Client: My target is the core-binding domain of the tyrosine recombinase XerD from Agrobacterium fabrum: GRDGARLESFLEMMSAERGAAANTLSSYEHDLADLREFLGRRGQSLTEAQTPDLSAYLTHLAAQGFAATSQARRLSSMRQFYRFLY

My starting design is a 90-residue minibinder: MTIEELKEALQELKDYGEGVKDPIMKGLNSLFINVLFQYIREALEAGYTEEETADKAVELFFRVMEGPFPRETVRSLIEASVAAVKEDMQ

Computed backbone of the complex, before any changes:
């Protein structure tokens, strides 16, 4: 799907153009896959998501007991992805 | 400065330092600042000193991207934020 193609392109860009290490790429993939699953349950794609959708995701992570540092790391992954798209 | 004013100042610096202008990226930075304040609260509740908390918060602020300049201004705002959160907890 469109999300899959965009995510694959993002990971390729991070690997080839920015030299991201394998564990960094794995973290991006994991974080964005989790976000994609969350958005999918709400009928949204990664590319269609808006700030309220992303805020709902963070509320969800907090309800699951995720520490603020884990939330910050996930936000960093999200920021890199959305910067790639825009 | 109130906690909300400190959040706004830090977000403005992060948006500026990262060259962010579009609404979704600004929204992501707003969400990040809220998480940063949650970290500050968690660290203080766990018994870390204000200095230890500020050191980590600065690290989180600059983790992935080049930070806004001057870095001393960001550090000062984070220190003020730690103090404000500590006062709010009392």
């Amino acid at each position: 799907g469109r999300d899959g193609a965009r995510l694959e392109s993002f990971l390729e860009m991070m690997s080839a153009e920015r030299g991201a290490a394998a564990n960094t790429l794995s973290s991006y993939e994991h974080d964005l896959a989790d976000l994609r699953e969350f958005l999918g349950r709400r009928g949204q794609s990664l590319t269609e998501a808006q700030t309220p959708d992303l805020s709902a995701y963070l509320t969800h992570l907090a309800a699951q007991g995720f520490a603020a540092t884990s939330q910050a790391r996930r936000l960093s992954s999200m920021r890199q992805f959305y910067r790639f798209l825009y | 400065m109130t906690i909300e004013e400190l959040k706004e100042a830090l977000q403005e610096l992060k948006d500026y330092g990262e060259g962010v202008k579009d609404p979704i990226m600004k929204g992501l930075n707003s969400l990040f600042i809220n998480v940063l304040f949650q970290y500050i609260r968690e660290a203080l509740e766990a018994g870390y000193t204000e200095e230890e908390t500020a050191d980590k918060a600065v690290e989180l602020f600059f983790r992935v991207m080049e930070g806004p300049f001057p870095r001393e201004t960001v550090r000062s705002l984070i220190e003020a934020s730690v103090a404000a959160v500590k006062e709010d907890m009392q």

Where do they meet?

Consultant: Mainly along binder helix 2. Its I24, L28, L31, F32 and V35 cover a largely hydrophobic target surface that includes L54, L58, A72, L75, M78, Y82 and Y86. Binder E42 hydrogen-bonds to the backbone of target A68, and the target's R79, Q80 and R83 form a polar edge. All structures and binding changes here are computed predictions, not observations.

Client: Would L31Q with V35L leave binding unaffected?

Consultant: No, predicted binding drops sharply. Binder L31 originally rests against target L54, S55, L58 and L75, and binder V35 against target A68, Q71, A72 and L75. This candidate has no reliable bound structure. A polar glutamine among leucines is a plausible cause, but the edits are not separated.

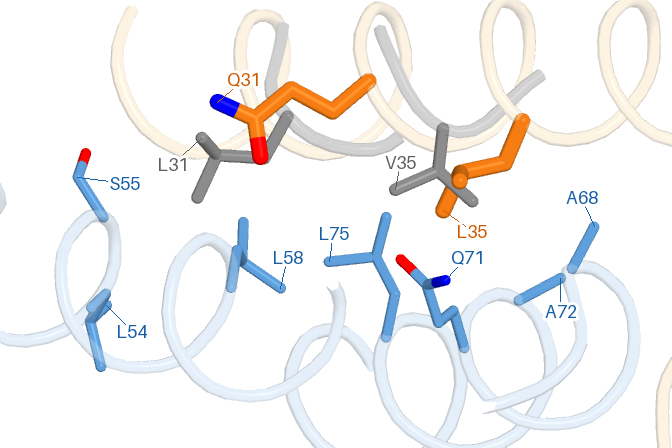
L31Q and V35L, with old side chains gray, new ones orange, and target residues, including L54, L58, A72 and L75, blue. These views use one predicted model apiece and draw its polar contacts as dashes; only those that persist from model to model count as bonds in the text.

Client: Is the candidate with D15E and D22S worse at binding than the start?

Consultant: No, it is predicted to be better and becomes the reference, the design that further edits build on. Neither loop position holds a steady target contact before or after. Elsewhere, binder E66 gains a hydrogen bond to target Q80, while binder K14 nears the similarly charged target R79. The benefit may be indirect, and neither edit can take sole credit.

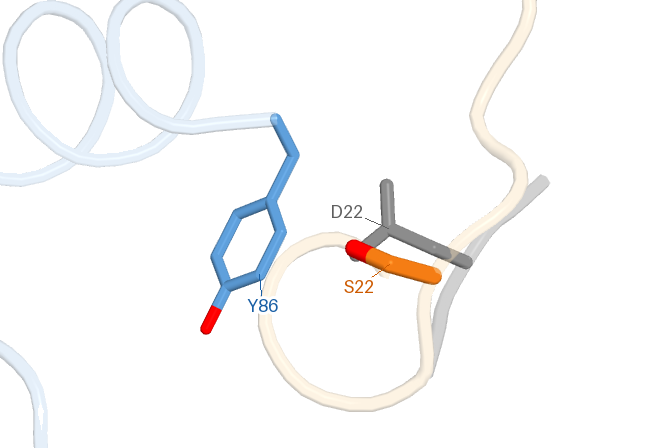
D22S with target Y86.

Client: My colleague thinks L28V with E42V binds more poorly than the reference. Do you agree?

Consultant: Yes, the prediction supports your colleague. Binder L28 reaches target L54, M78, R79 and Y82, whereas the shorter valine meets only L75 and R79. Binder V42 cannot make glutamate's hydrogen bond to the target A68 backbone. Either loss could matter.

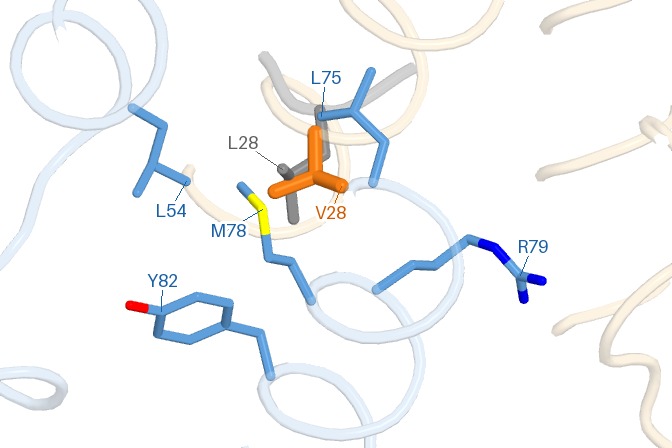
L28V with target L54, L75, M78, R79 and Y82.

Client: If we make M25Q and V35W, do we lose affinity?

Consultant: No, predicted affinity rises, making this the new reference. Binder M25 lies against target R79, Y82 and R83, while glutamine keeps only R83; a polar side chain may suit that charged edge. Binder W35 keeps valine's partners and adds a hydrogen bond to target Q71. This comparison alone cannot say which edit helps.

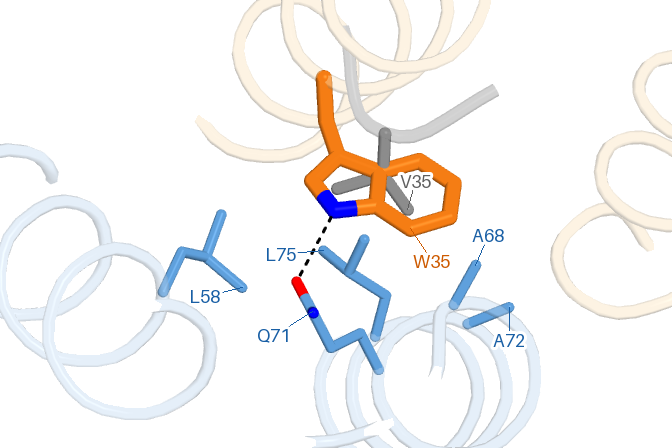
V35W with target L58, A68, Q71, A72 and L75.

Client: I need a binder at least as good as the reference. Does Y39H clear that bar?

Consultant: Yes, its predicted binding is about equal. Both rings sit against target A68, so histidine seems an adequate substitute. With no clear gain, the reference keeps Y39.

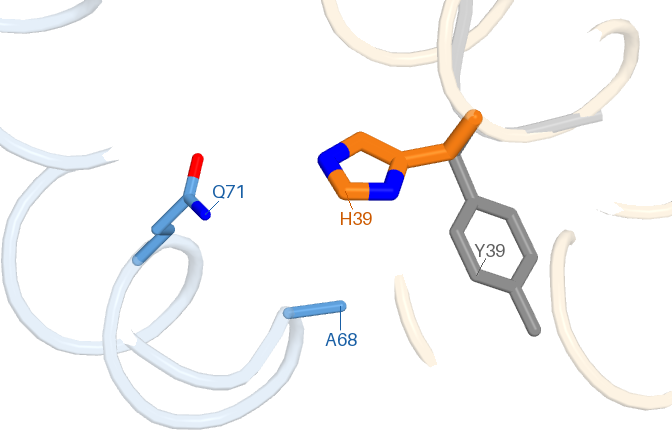
Y39H with target A68 and Q71.

Client: Is it true that W35V would leave binding unaffected?

Consultant: No, binding is predicted to rise, and this becomes the reference. Valine gives up the hydrogen bond to target Q71 but keeps the same packing partners. Binder F32, Q38 and Y39 regain contact with target L75, A68 and T69, respectively, suggesting that a smaller residue lets the helix settle. Only M25Q now separates this design from the D15E/D22S candidate, so that edit is favorable by itself.

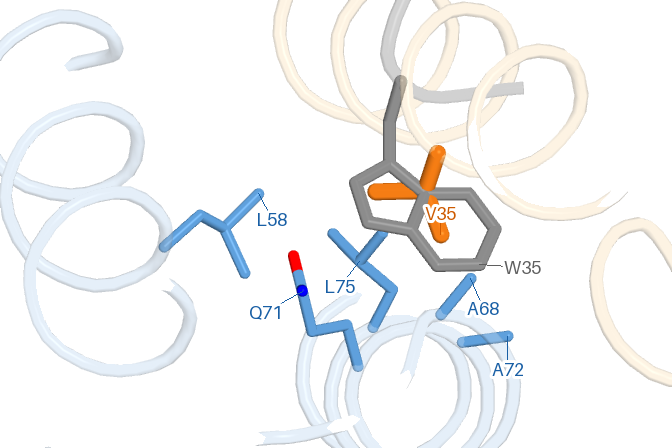
W35V with target L58, A68, Q71, A72 and L75.

Client: Is A9K with E66D worse at binding than the reference?

Consultant: Yes, it is predicted to be worse. Binder position 9 has no lasting target contact either way. Binder D66 loses glutamate's hydrogen bond to target Q80, and the neighboring binder V64 and M65 lose backbone hydrogen bonds to target R79. That points toward E66D without isolating it.

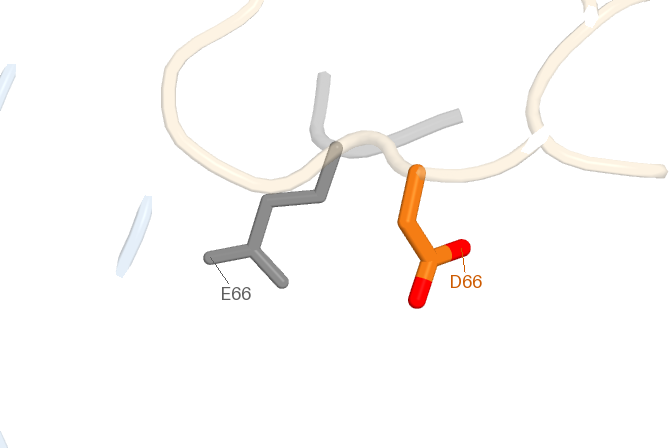
E66D, with the old binder laid onto the new pose and no target residue close enough to draw.

Client: My colleague expects I24A to weaken binding. What is your opinion?

Consultant: Modelled binding is indeed far weaker. Binder I24 nestles against target L54, Y82 and Y86, and with alanine no dependable binding arrangement emerges. A methyl group is probably too small to fill this hydrophobic patch.

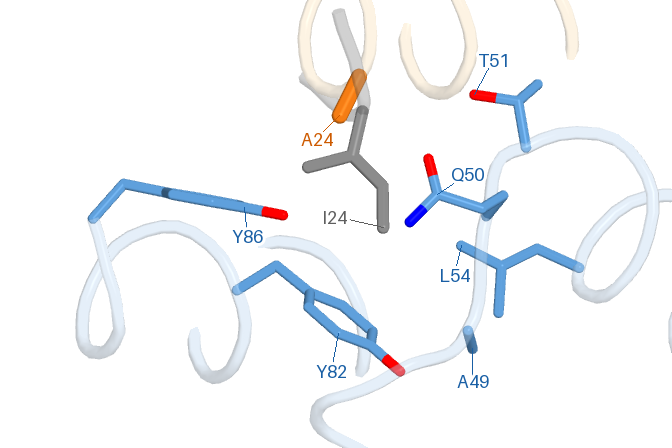
I24A with target T51, L54, Y82 and Y86.

Client: If we make E66D alone, do we lose affinity?

Consultant: Yes, predicted affinity falls. The hydrogen bond to target Q80 disappears again, as does the one from binder V64's backbone to target R79. Aspartate keeps the charge but is one carbon shorter, so reach appears to matter.

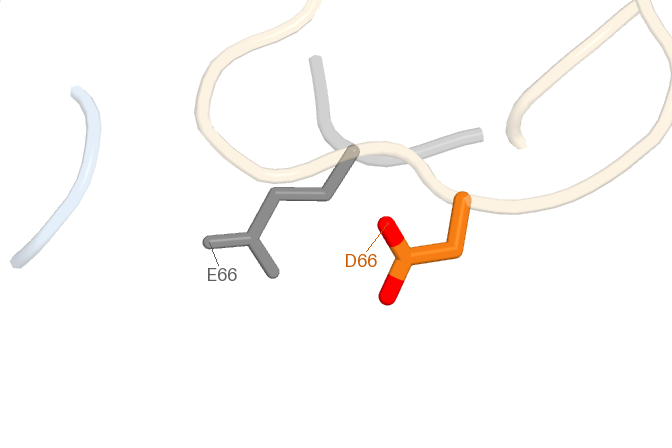
E66D, with the old binder superimposed on the new pose and no target residue near enough to show.

Client: Does I24K with E66D at least match the reference?

Consultant: No, it is predicted to fall far short. Binder K24 hydrogen-bonds to the target A49 backbone and touches target Q50 and Y82, but loses L54 and Y86. Binder D66 trades target Q80 for a salt bridge with target R18. The new polar contacts apparently cannot repay the losses.

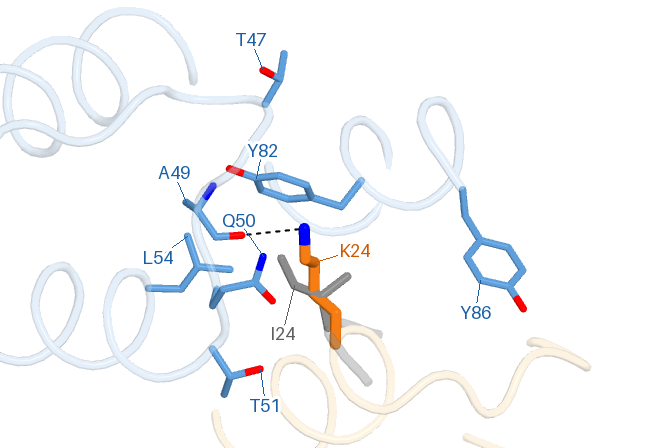
I24K with target A49, Q50, L54, Y82 and Y86.

Client: Would P23D with S81A leave binding unchanged?

Consultant: No, computed binding drops. Binder position 23 only grazes target T51 with either residue, and binder position 81 makes no stable target contact. Elsewhere, binder M65 loses its backbone bond to target R79, and binder R63 approaches the likewise positive target R73. Contacts at the edited positions do not explain the result.

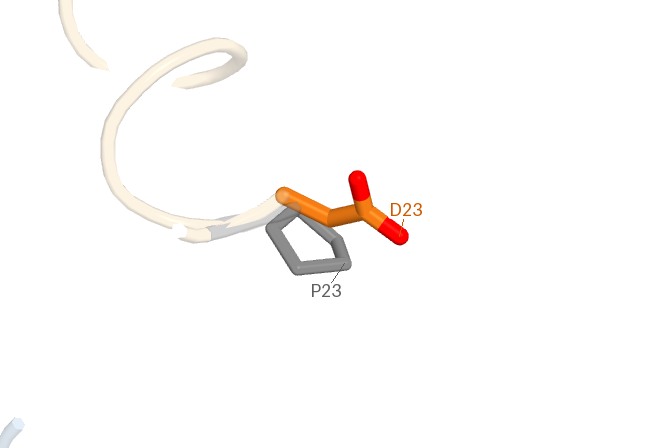
P23D, with no target residue close enough to draw.

Client: Is I24K with S81A a worse binder than the reference?

Consultant: Yes, far worse in the prediction. Binder K24 again bonds to the target A49 backbone, this time keeping target Y82 and Y86 but losing L54. Binder position 81 still has no steady partner, so the charge introduced into a hydrophobic patch is the likelier cause.

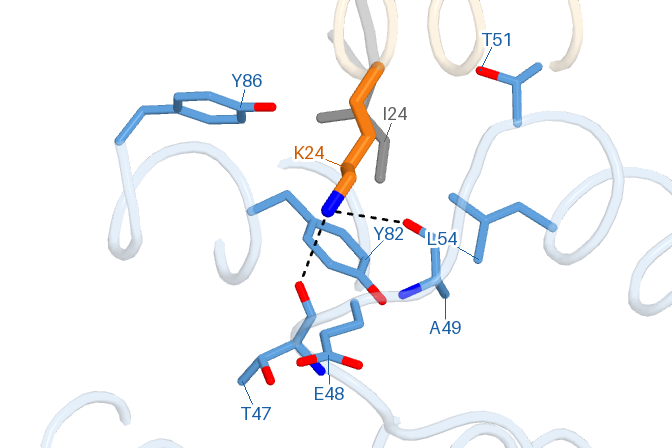
I24K with target A49, L54, Y82 and Y86.

Client: My colleague suspects P23Q binds more poorly. Is that so?

Consultant: Yes, that is the prediction. Either residue merely brushes target T51. Binder E66 gains salt bridges to target R18 and R83, but binder V64 and M65 lose their backbone bonds to target R79. Since the aspartate candidate also fares worse, proline may help shape the start of helix 2.

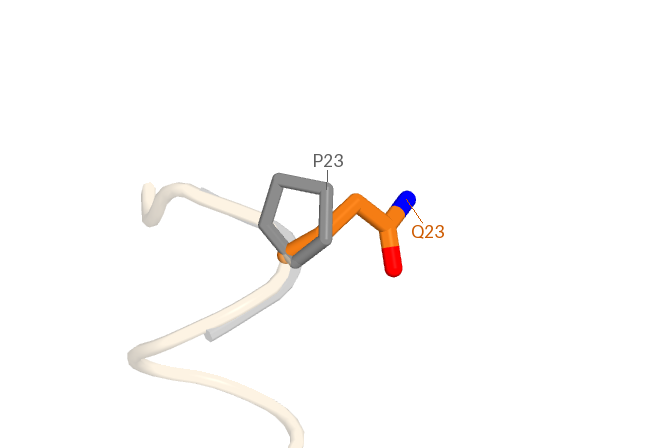
P23Q, with no target residue near enough to show.

Client: Does I24K alone cost us affinity?

Consultant: Yes, predicted affinity falls steeply. Lysine bonds to the target A49 backbone and keeps target L54 and Y82, but loses Y86. This edit therefore suffices for a large loss. No lysine candidate keeps all of isoleucine's partners, which, together with the alanine result, suggests a need for hydrophobic bulk.

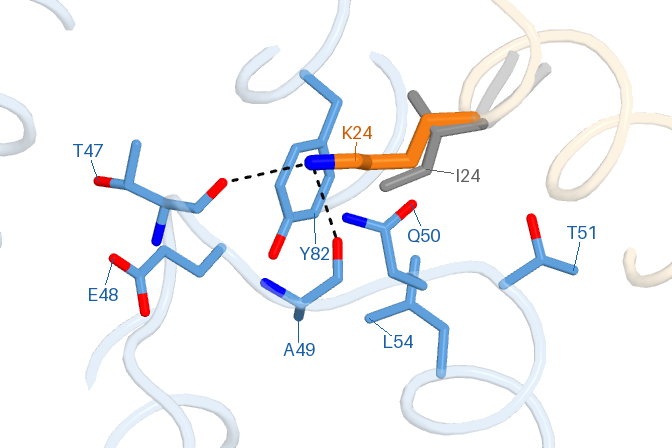
I24K with target A49, Q50, L54 and Y82.

Client: I need to keep at least the reference's binding. Does Q25S with V64Y manage that?

Consultant: No, it is expected to fall short. Binder S25 loses glutamine's light touch on target R83. Binder Y64 keeps target A72 and S76 and adds R73, yet target R79 loses its hydrogen bonds to binder N29 and the binder backbone at 64 and 65. The large ring may displace that network, though serine could contribute.

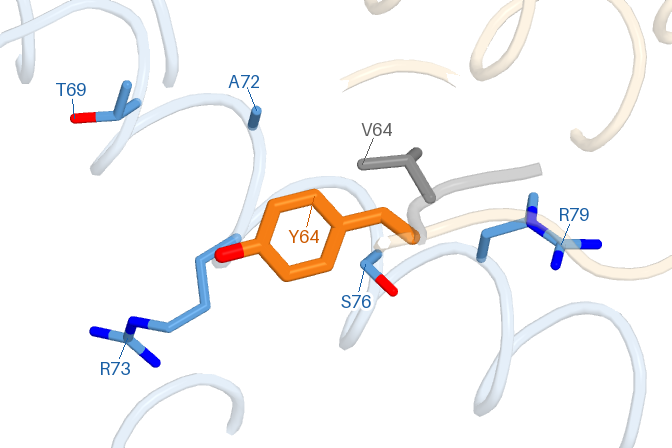
V64Y with target T69, A72, R73, S76 and R79.

Client: Would binding be unaffected by S22V?

Consultant: No, modelled binding drops. Valine sits more fully against target Y86 than serine does, but binder M65 loses its backbone bond to target R79. A branched hydrophobic residue may suit this loop poorly; the local contact does not explain the drop.

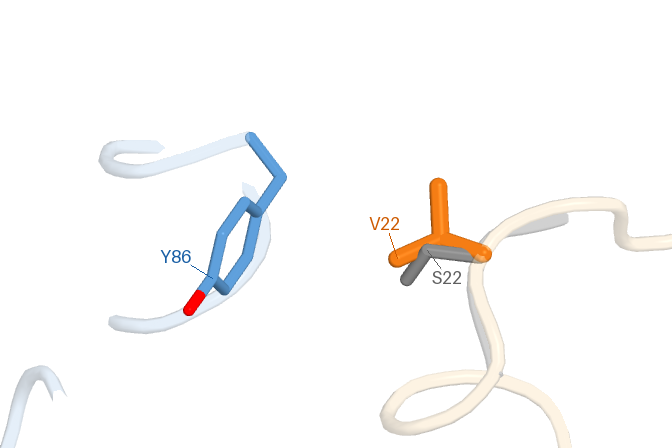
S22V with target Y86.

Client: Is G17A with K56E worse than the reference?

Consultant: Yes, predicted binding is worse. Neither position steadily engages the target before or after. Around target R79, binder E18 gains a salt bridge, binder K14 brings a like charge close, and binder M65 loses its backbone bond. Any effect seems indirect and cannot be assigned to either edit.

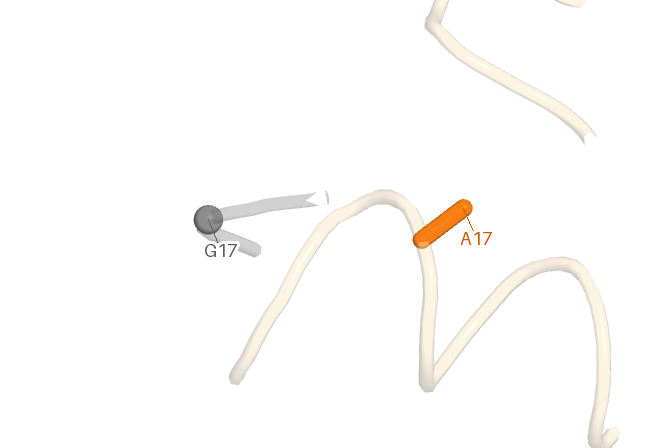
G17A, with the old binder laid onto the new pose and no target residue close enough to draw.

Client: Which design is best overall?

Consultant: The one carrying D15E, D22S and M25Q, with valine restored at position 35. It is predicted to bind far better than the start, with a confidently modelled interface: MTIEELKEALQELKEYGEGVKSPIQKGLNSLFINVLFQYIREALEAGYTEEETADKAVELFFRVMEGPFPRETVRSLIEASVAAVKEDMQ

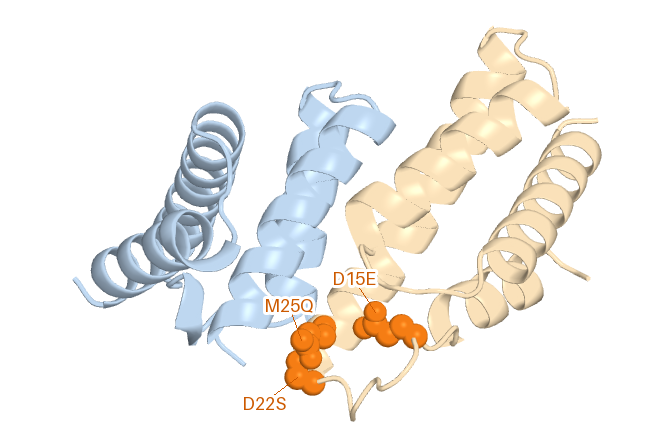
The final complex, with the target pale blue, the binder pale orange and side chains that differ from the start as orange spheres.

Client: What does this target want from a binder?

Consultant: The predictions favor a hydrophobic face on binder helix 2: I24 against target L54, Y82 and Y86, leucines at binder positions 28 and 31, binder F32 against target L75, and compact valine rather than tryptophan at binder position 35. Binder position 39 accepts tyrosine or histidine.

Around that face, they favor hydrogen bonds from binder E42 to the target A68 backbone, from binder E66 to target Q80, and from binder N29 and the V64 and M65 backbone to target R79. On the binder, they also prefer S22, P23 and Q25.

They disfavor shrinking or charging binder position 24 and shortening E66. Extra salt bridges are no guarantee of improvement, since binder E18 pairs with target R79 in many candidates predicted to be weaker.